Student: What is the target, and where on it does the binder sit?

Tutor: It is a Tyr recombinase domain-containing protein from Actinomycetes, possibly just one domain of it. The site spans helical residues, strands and a loop.

Student: These are the starting sequences, numbered sequentially along each chain rather than by an antibody scheme.

Target: MEIPPQKSQRAAPLTAQQRLALLGRVLTDDTSPPRTRVAAILLLLYAQPVSRIIRLTLEDVIHDNGQIFIRFGQPPSPVPEPFSALLLDYLATRADMSTATNPNSPWLFPGRRARQPLRPEALGRQITRMGVPTIAGRSAAIRQHVQDSPSPIVADALGYHPVTTAKLAAETGTTYSRYAPGDHGQSPRPLPKRRTDDS

Starting nanobody: QVQLVESGGGLVQAGGSLRLSCAASGYIRILDFMGWYRQAPGKERELVAGIKSLRDSTYYADSVKGRFTISRDNAKNTVYLQMNSLKPEDTAVYYCAARELTARNTEYWGQGTQVTVSS

Structure prediction before any mutation:
Amino acid sequence: MEIPPQKSQRAAPLTAQQRLALLGRVLTDDTSPPRTRVAAILLLLYAQPVSRIIRLTLEDVIHDNGQIFIRFGQPPSPVPEPFSALLLDYLATRADMSTATNPNSPWLFPGRRARQPLRPEALGRQITRMGVPTIAGRSAAIRQHVQDSPSPIVADALGYHPVTTAKLAAETGTTYSRYAPGDHGQSPRPLPKRRTDDS
Amino acid sequence: QVQLVESGGGLVQAGGSLRLSCAASGYIRILDFMGWYRQAPGKERELVAGIKSLRDSTYYADSVKGRFTISRDNAKNTVYLQMNSLKPEDTAVYYCAARELTARNTEYWGQGTQVTVSS
């Protein structure tokens, strides 16, 4: 006899620890294609939706003084180790697969048809098959970014609308974990943790 | 734009060694190939050695296999050609070349450096 799962478990967003664990798993999963692993990292690390990932071009990948960047917005975002090694491995694989029927594609993720990118539905299924929840994963990533940096800066760098990142910053700024419960004399009482899945 | 600066050429006796360097600067995209071509007087330019930087795979012309070694310093985006057991027929102007990873596969060339092997 199985007890049905509680409602709140399905609605909970990924925690920071869960997101980092997925990042680490994808980075070490040598059984998955480099293409899918790169796309999953773009989602988990840079909060990029599949619809934007498929629109990236080779010109969005920038090399400056031994450092690699990807342009999602302005400024271009740095690509740290070990993700840079995976990205370079994918670019090599992509270059090897060039054919007379689809030579010189501008897309970072070329599709099967000439001069077309991957279809977003196909890429989304591949990411989900790796065990990466695309909606929850991206939501956790963008919420972490607005906790770490001012929301207008995040919007510019990652290509989000400023209203969107401002709203997310306001939602995450009320989490209980930012205010240690403490001295009862002068400290405000702790606030309950806000559920982000209602947004 | 991309600039390639060669160094290390010169005059050497047969059986000697030289090391050529080529440093790339001014690029804004990934270079997926760097290599060395040479052109002797009255001959066509030929690929001597190359490295695909994304896979570290190397190519050597048959005439230089076992004598020349190409290598790369990723941190400086510099490629080296170690030339051992040099012969008079290796005498040429050596050119560094690089290719950007773009839809156009744009290629860039250095100014060339003279290598002279005396008998």

Tutor: Every structure and outcome here is a model's prediction, plausible but not checked by experiment. At the start, the binder's CDR1 lies along the target strand holding V61 and H63. CDR2 meets the helical stretch from D89 to D96, and CDR3 reaches the target's L58, L91 and the loop around P106. Each step mutates the working design, the best so far, and is compared with it.

Student: What happens with I30Y in CDR1 together with L54S in CDR2?

Tutor: The pair is predicted to be deleterious. I30 rests against the target's V61 and H63, and L54 against its L91 and A92. After the mutations, the model cannot place the binder reliably. Tyrosine may crowd the first patch, or serine may leave the second uncovered, but this step cannot tell which.

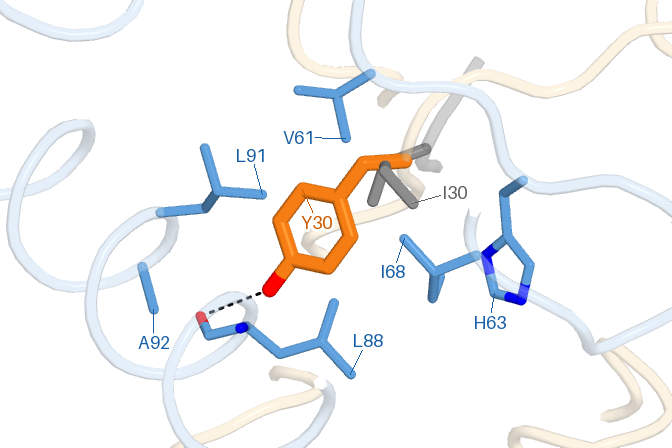
I30Y near the target's V61, H63, I68 and L88, with the old side chain gray, the new one orange and target residues blue. Throughout, dashed lines are the polar contacts of just the one model drawn; the description keeps to bonds found in a majority of the models.

Student: And L54D with R55I, both in CDR2?

Tutor: That is a predicted loss. R55 forms salt bridges with the target's D89 and D96, hydrogen bonds to T93 and leans on A92. Isoleucine cannot make those polar contacts, while aspartate at 54 brings negative charge toward a nonpolar patch flanked by acids. Either could explain why no dependable pose emerges.

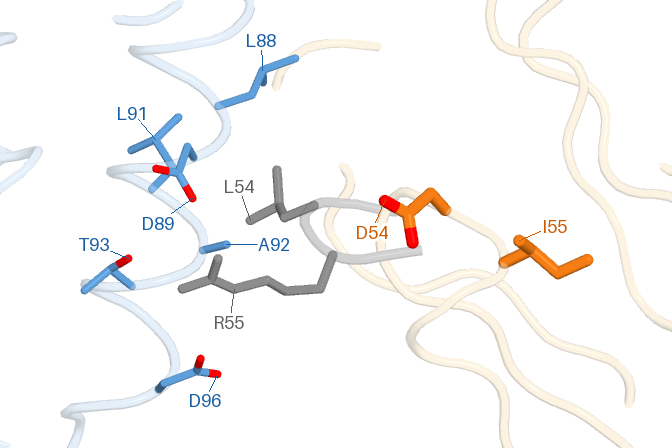
L54D and R55I, laid onto the earlier design's pose, with the target's D89, L91, A92, T93 and D96.

Student: How about I28Y in CDR1 with L101S in CDR3?

Tutor: This variant is less likely to bind, by the model. I28 makes a backbone-to-backbone hydrogen bond with the target's H63, and L101 nestles against its L58 and L91. The variant's placement is uncertain. Serine plausibly gives up hydrophobic contact, though the tyrosine may share the blame.

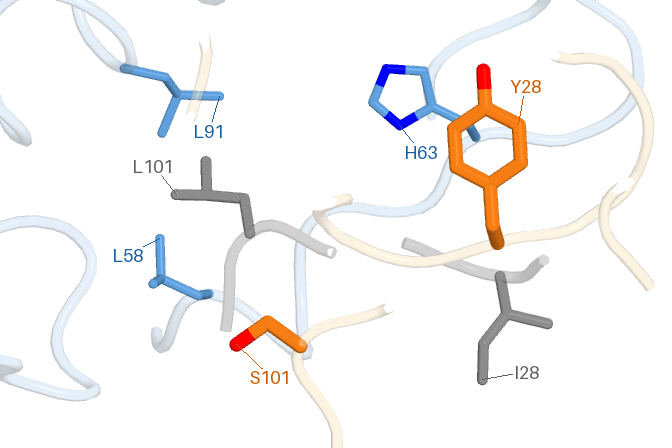
I28Y and L101S with the target's L58, H63 and L91.

Student: What does L101W do alone?

Tutor: It is expected to give a weaker binder. The leucine's fit against the target's L58 and L91 gives way to an unresolved pose. Tryptophan is hydrophobic too, so its broad, rigid ring probably has the wrong size or shape.

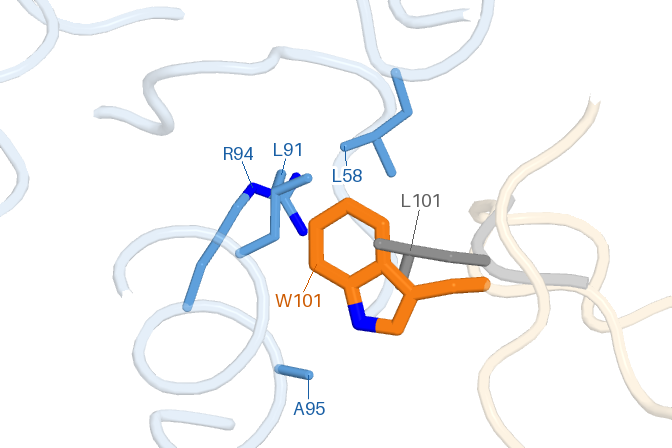
L101W with the target's L58, L91, R94 and A95.

Student: And I28H alone?

Tutor: It is predicted to be beneficial, so it enters the working design. Histidine keeps the same backbone hydrogen bond to the target's H63. The unchanged contact leaves the gain unexplained.

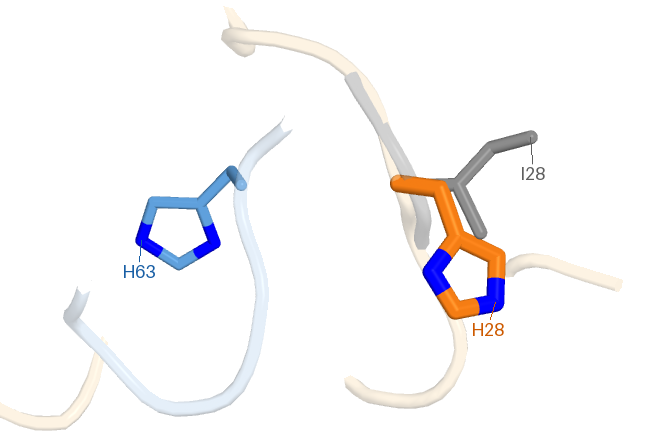
I28H beside the target's H63.

Student: What about L101P?

Tutor: That is a large predicted loss, and the model no longer settles on a pose. Proline cannot reach as far as leucine toward the target's L58 and L91, and its ring constrains the backbone, which may reshape CDR3.

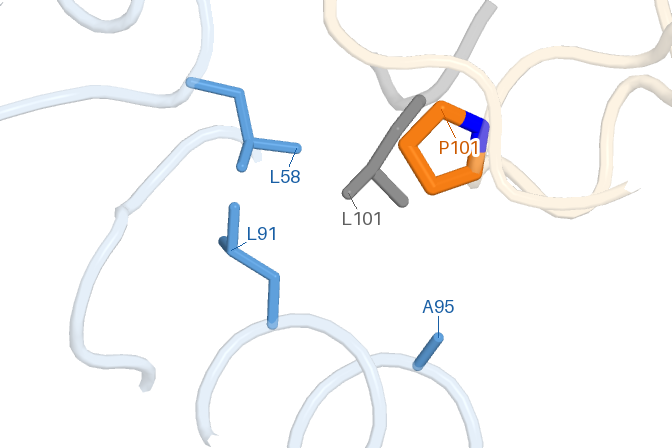
L101P with the target's L58, L91 and A95.

Student: How does R55G fare?

Tutor: It is predicted to be damaging. Glycine removes the side chain that engages the target's acidic helix face around D96, and the binder's position becomes doubtful. This single mutation suggests that the arginine matters in its own right, although glycine may also loosen the loop.

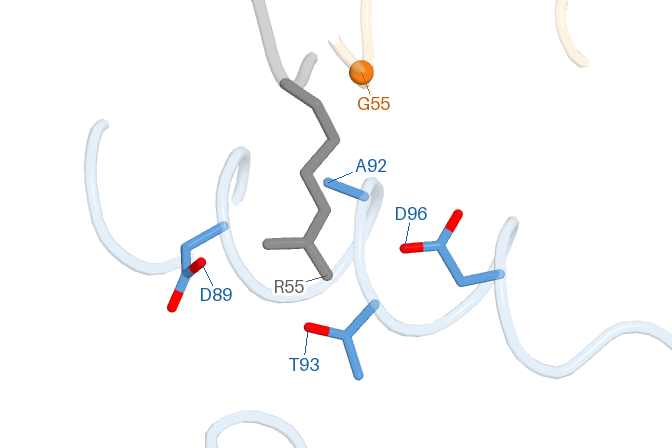
R55G with the target's D89, A92, T93 and D96.

Student: And R29A, in CDR1?

Tutor: It is predicted to be neutral, and the working design keeps arginine. R29 lies against the target's E59 but also near its R71, a like charge. Alanine only grazes the target's V61 and H63. Nearby, the binder's Y27 shifts from H63 to D64, its H28 settles against H63, and its I30 leaves I68. Losing a contact and relieving a repulsion may roughly cancel.

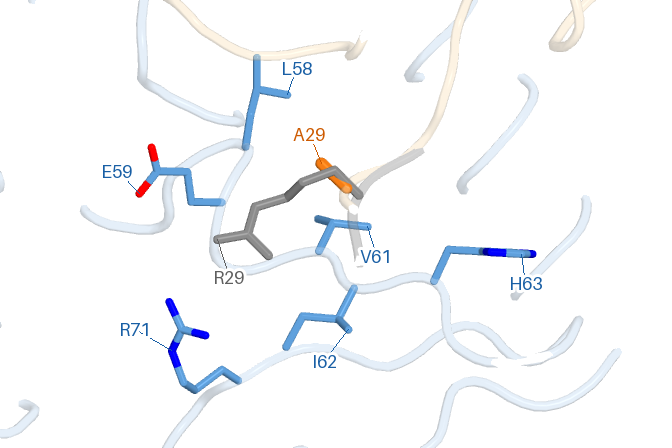
R29A with the target's E59, V61, H63 and R71.

Student: What comes of L101V?

Tutor: The variant is expected to be a much weaker binder, with no trustworthy pose. Valine is shorter than leucine and branches next to the backbone, so it may fall short of the target's L58 and L91. With tryptophan and proline also losing, this position appears to need leucine's particular shape.

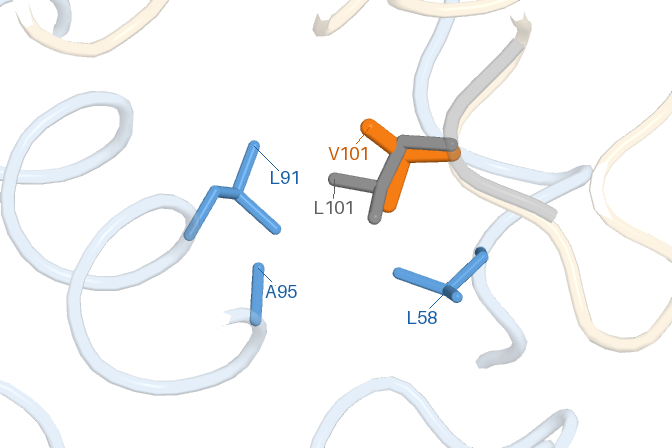
L101V with the target's L58, L91 and A95.

Student: What about A103Y, further along CDR3?

Tutor: It is predicted to be deleterious. Tyrosine touches the target's P106 just as alanine does, so the ring finds no new partner. Elsewhere, the binder's R55 loses its hydrogen bond to T93, its Y27 moves from H63 to I62, and its H28 gains packing and hydrogen bonding with H63. The bulk may nudge the whole binder into a poorer fit.

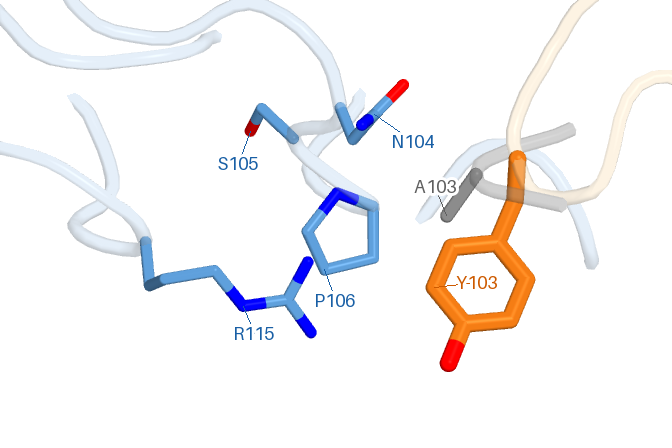
A103Y with the target's N104, S105, P106 and R115.

Student: And H28T together with D32I, both in CDR1?

Tutor: That is a large predicted gain, and both are carried forward. Threonine preserves the backbone bond to the target's H63. D32 has no lasting contact, whereas I32 sits against the target's A95, and the binder's I30 now reaches L88. Replacing a charge with a hydrophobic side chain may extend the nonpolar interface, but neither mutation is tested alone, so the credit belongs to the pair.

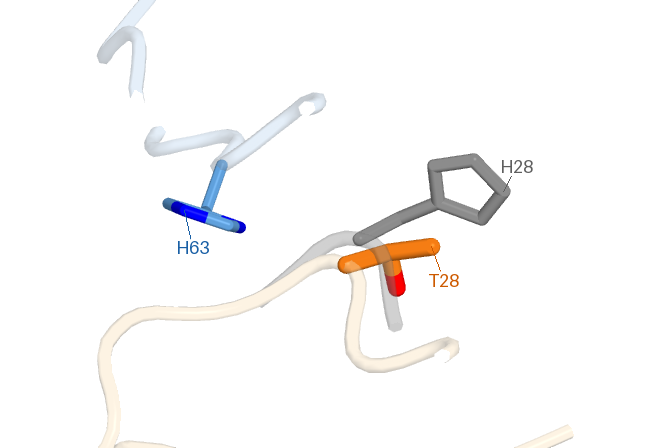
H28T beside the target's H63.

Student: How does L54W do?

Tutor: By the model, the variant is far less likely to bind. Leucine lies on the target's L91 and A92, and with tryptophan no convincing arrangement appears. The ring may be too large to sit against that helix face.

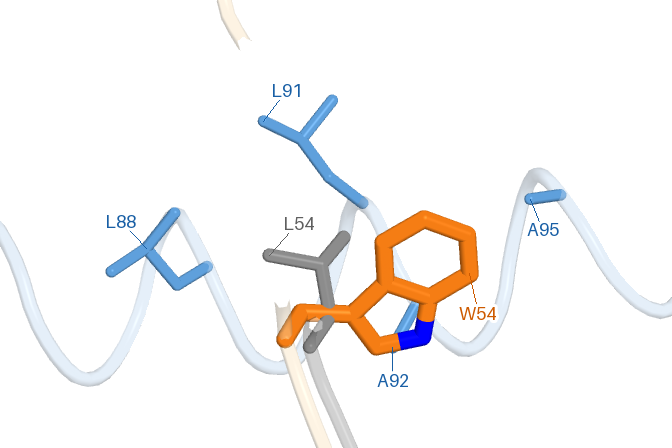
L54W with the target's L88, L91, A92 and A95.

Student: What about R99K, in CDR3?

Tutor: It is predicted to be tolerated, with no real change, so arginine stays. Neither residue makes a persistent contact with the target, and the positive charge is conserved.

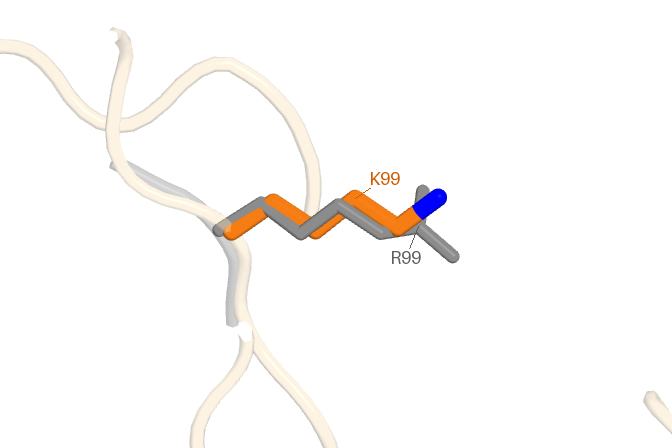
R99K, with no target residue close enough to be drawn.

Student: And I32L?

Tutor: It is predicted to be severely damaging. Isoleucine contacts the target's A95, while the leucine variant cannot be placed with assurance. The two are isomers, so the position of the branch probably matters, either for meeting A95 or for supporting the binder's loops.

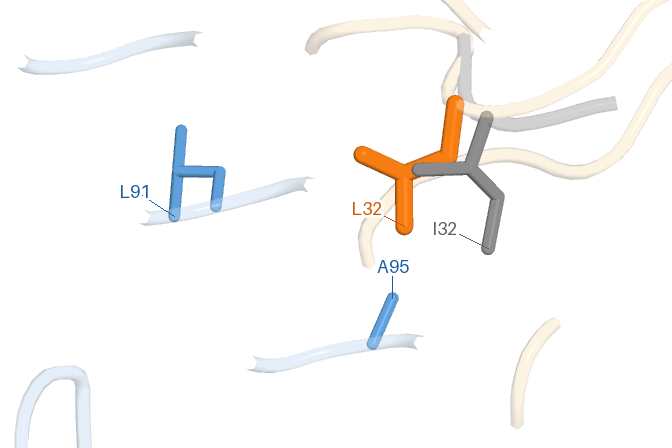
I32L with the target's L91 and A95.

Student: What happens when Y27R, in CDR1, is combined with L54W?

Tutor: The result is a large predicted loss. Y27 lies against the target's H63 and L54 against its L91 and A92, and the variant has no reliable pose. L54W already brings a large loss alone, so this says little about arginine at 27.

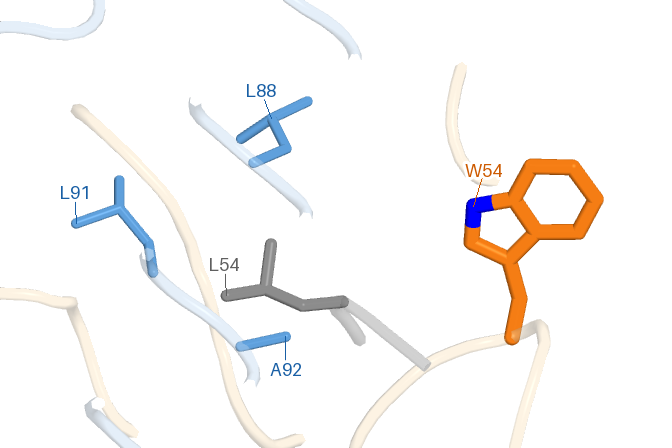
L54W, laid onto the earlier design's pose, with the target's L88, L91 and A92.

Student: And S53L, in CDR2?

Tutor: It is predicted to be advantageous and joins the working design. Neither serine nor leucine holds a contact with the target. However, the binder's L101 now also touches the target's A95, and its A103 gains a backbone-to-backbone hydrogen bond with the target's N104. The effect seems indirect, perhaps through how the loops settle together.

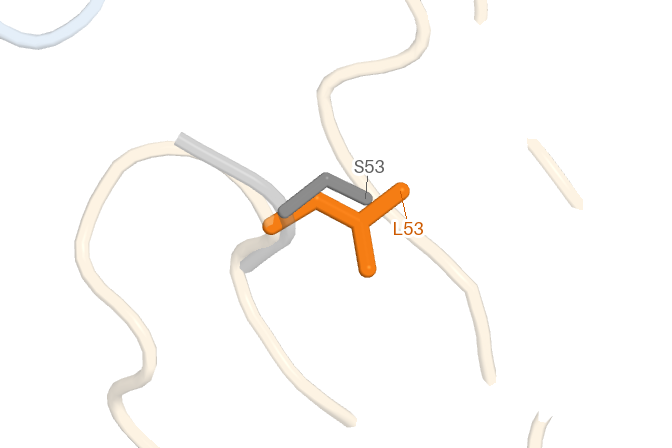
S53L, with no target residue close enough to be drawn.

Student: Which design is best overall?

Tutor: The one carrying I28T, D32I and S53L. It is expected to be a much stronger binder than the start, and the model is confident of its interface.

Final nanobody: QVQLVESGGGLVQAGGSLRLSCAASGYTRILIFMGWYRQAPGKERELVAGIKLLRDSTYYADSVKGRFTISRDNAKNTVYLQMNSLKPEDTAVYYCAARELTARNTEYWGQGTQVTVSS

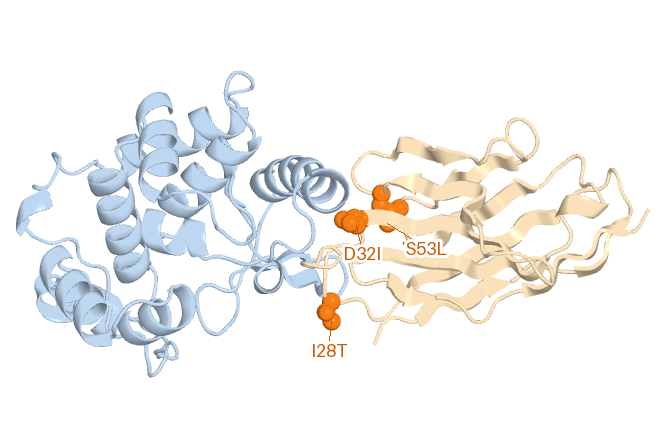
The whole final complex, with the target pale blue, the binder pale orange and the side chains that differ from the start as orange spheres.

Student: So what does this target want from a binder?

Tutor: The predictions favor closely fitted aliphatic side chains over its nonpolar patch. Binder L101 covers the target's L58, L91 and A95, L54 covers L91 and A92, I32 meets A95, and I30 meets I68 and L88. Alongside, they favor positive charge facing the target's D96, supplied by the binder's K52 and R55, with R55 also hydrogen bonding to T93.

Backbone hydrogen bonds hold the edges, from binder Y27 and T28 to the target's H63 and from binder A103 to its N104. Position 28 accepts more than one side chain, alanine is preferred to tyrosine at 103, and leucine at 53 seems to help indirectly. Positions 29 and 99 tolerate the mutations tried.

The predictions argue against tryptophan at 54 or 101, proline or valine at 101, leucine at 32, and removing the arginine at 55. On this surface, the shape of a hydrophobic side chain appears to matter as much as its greasiness.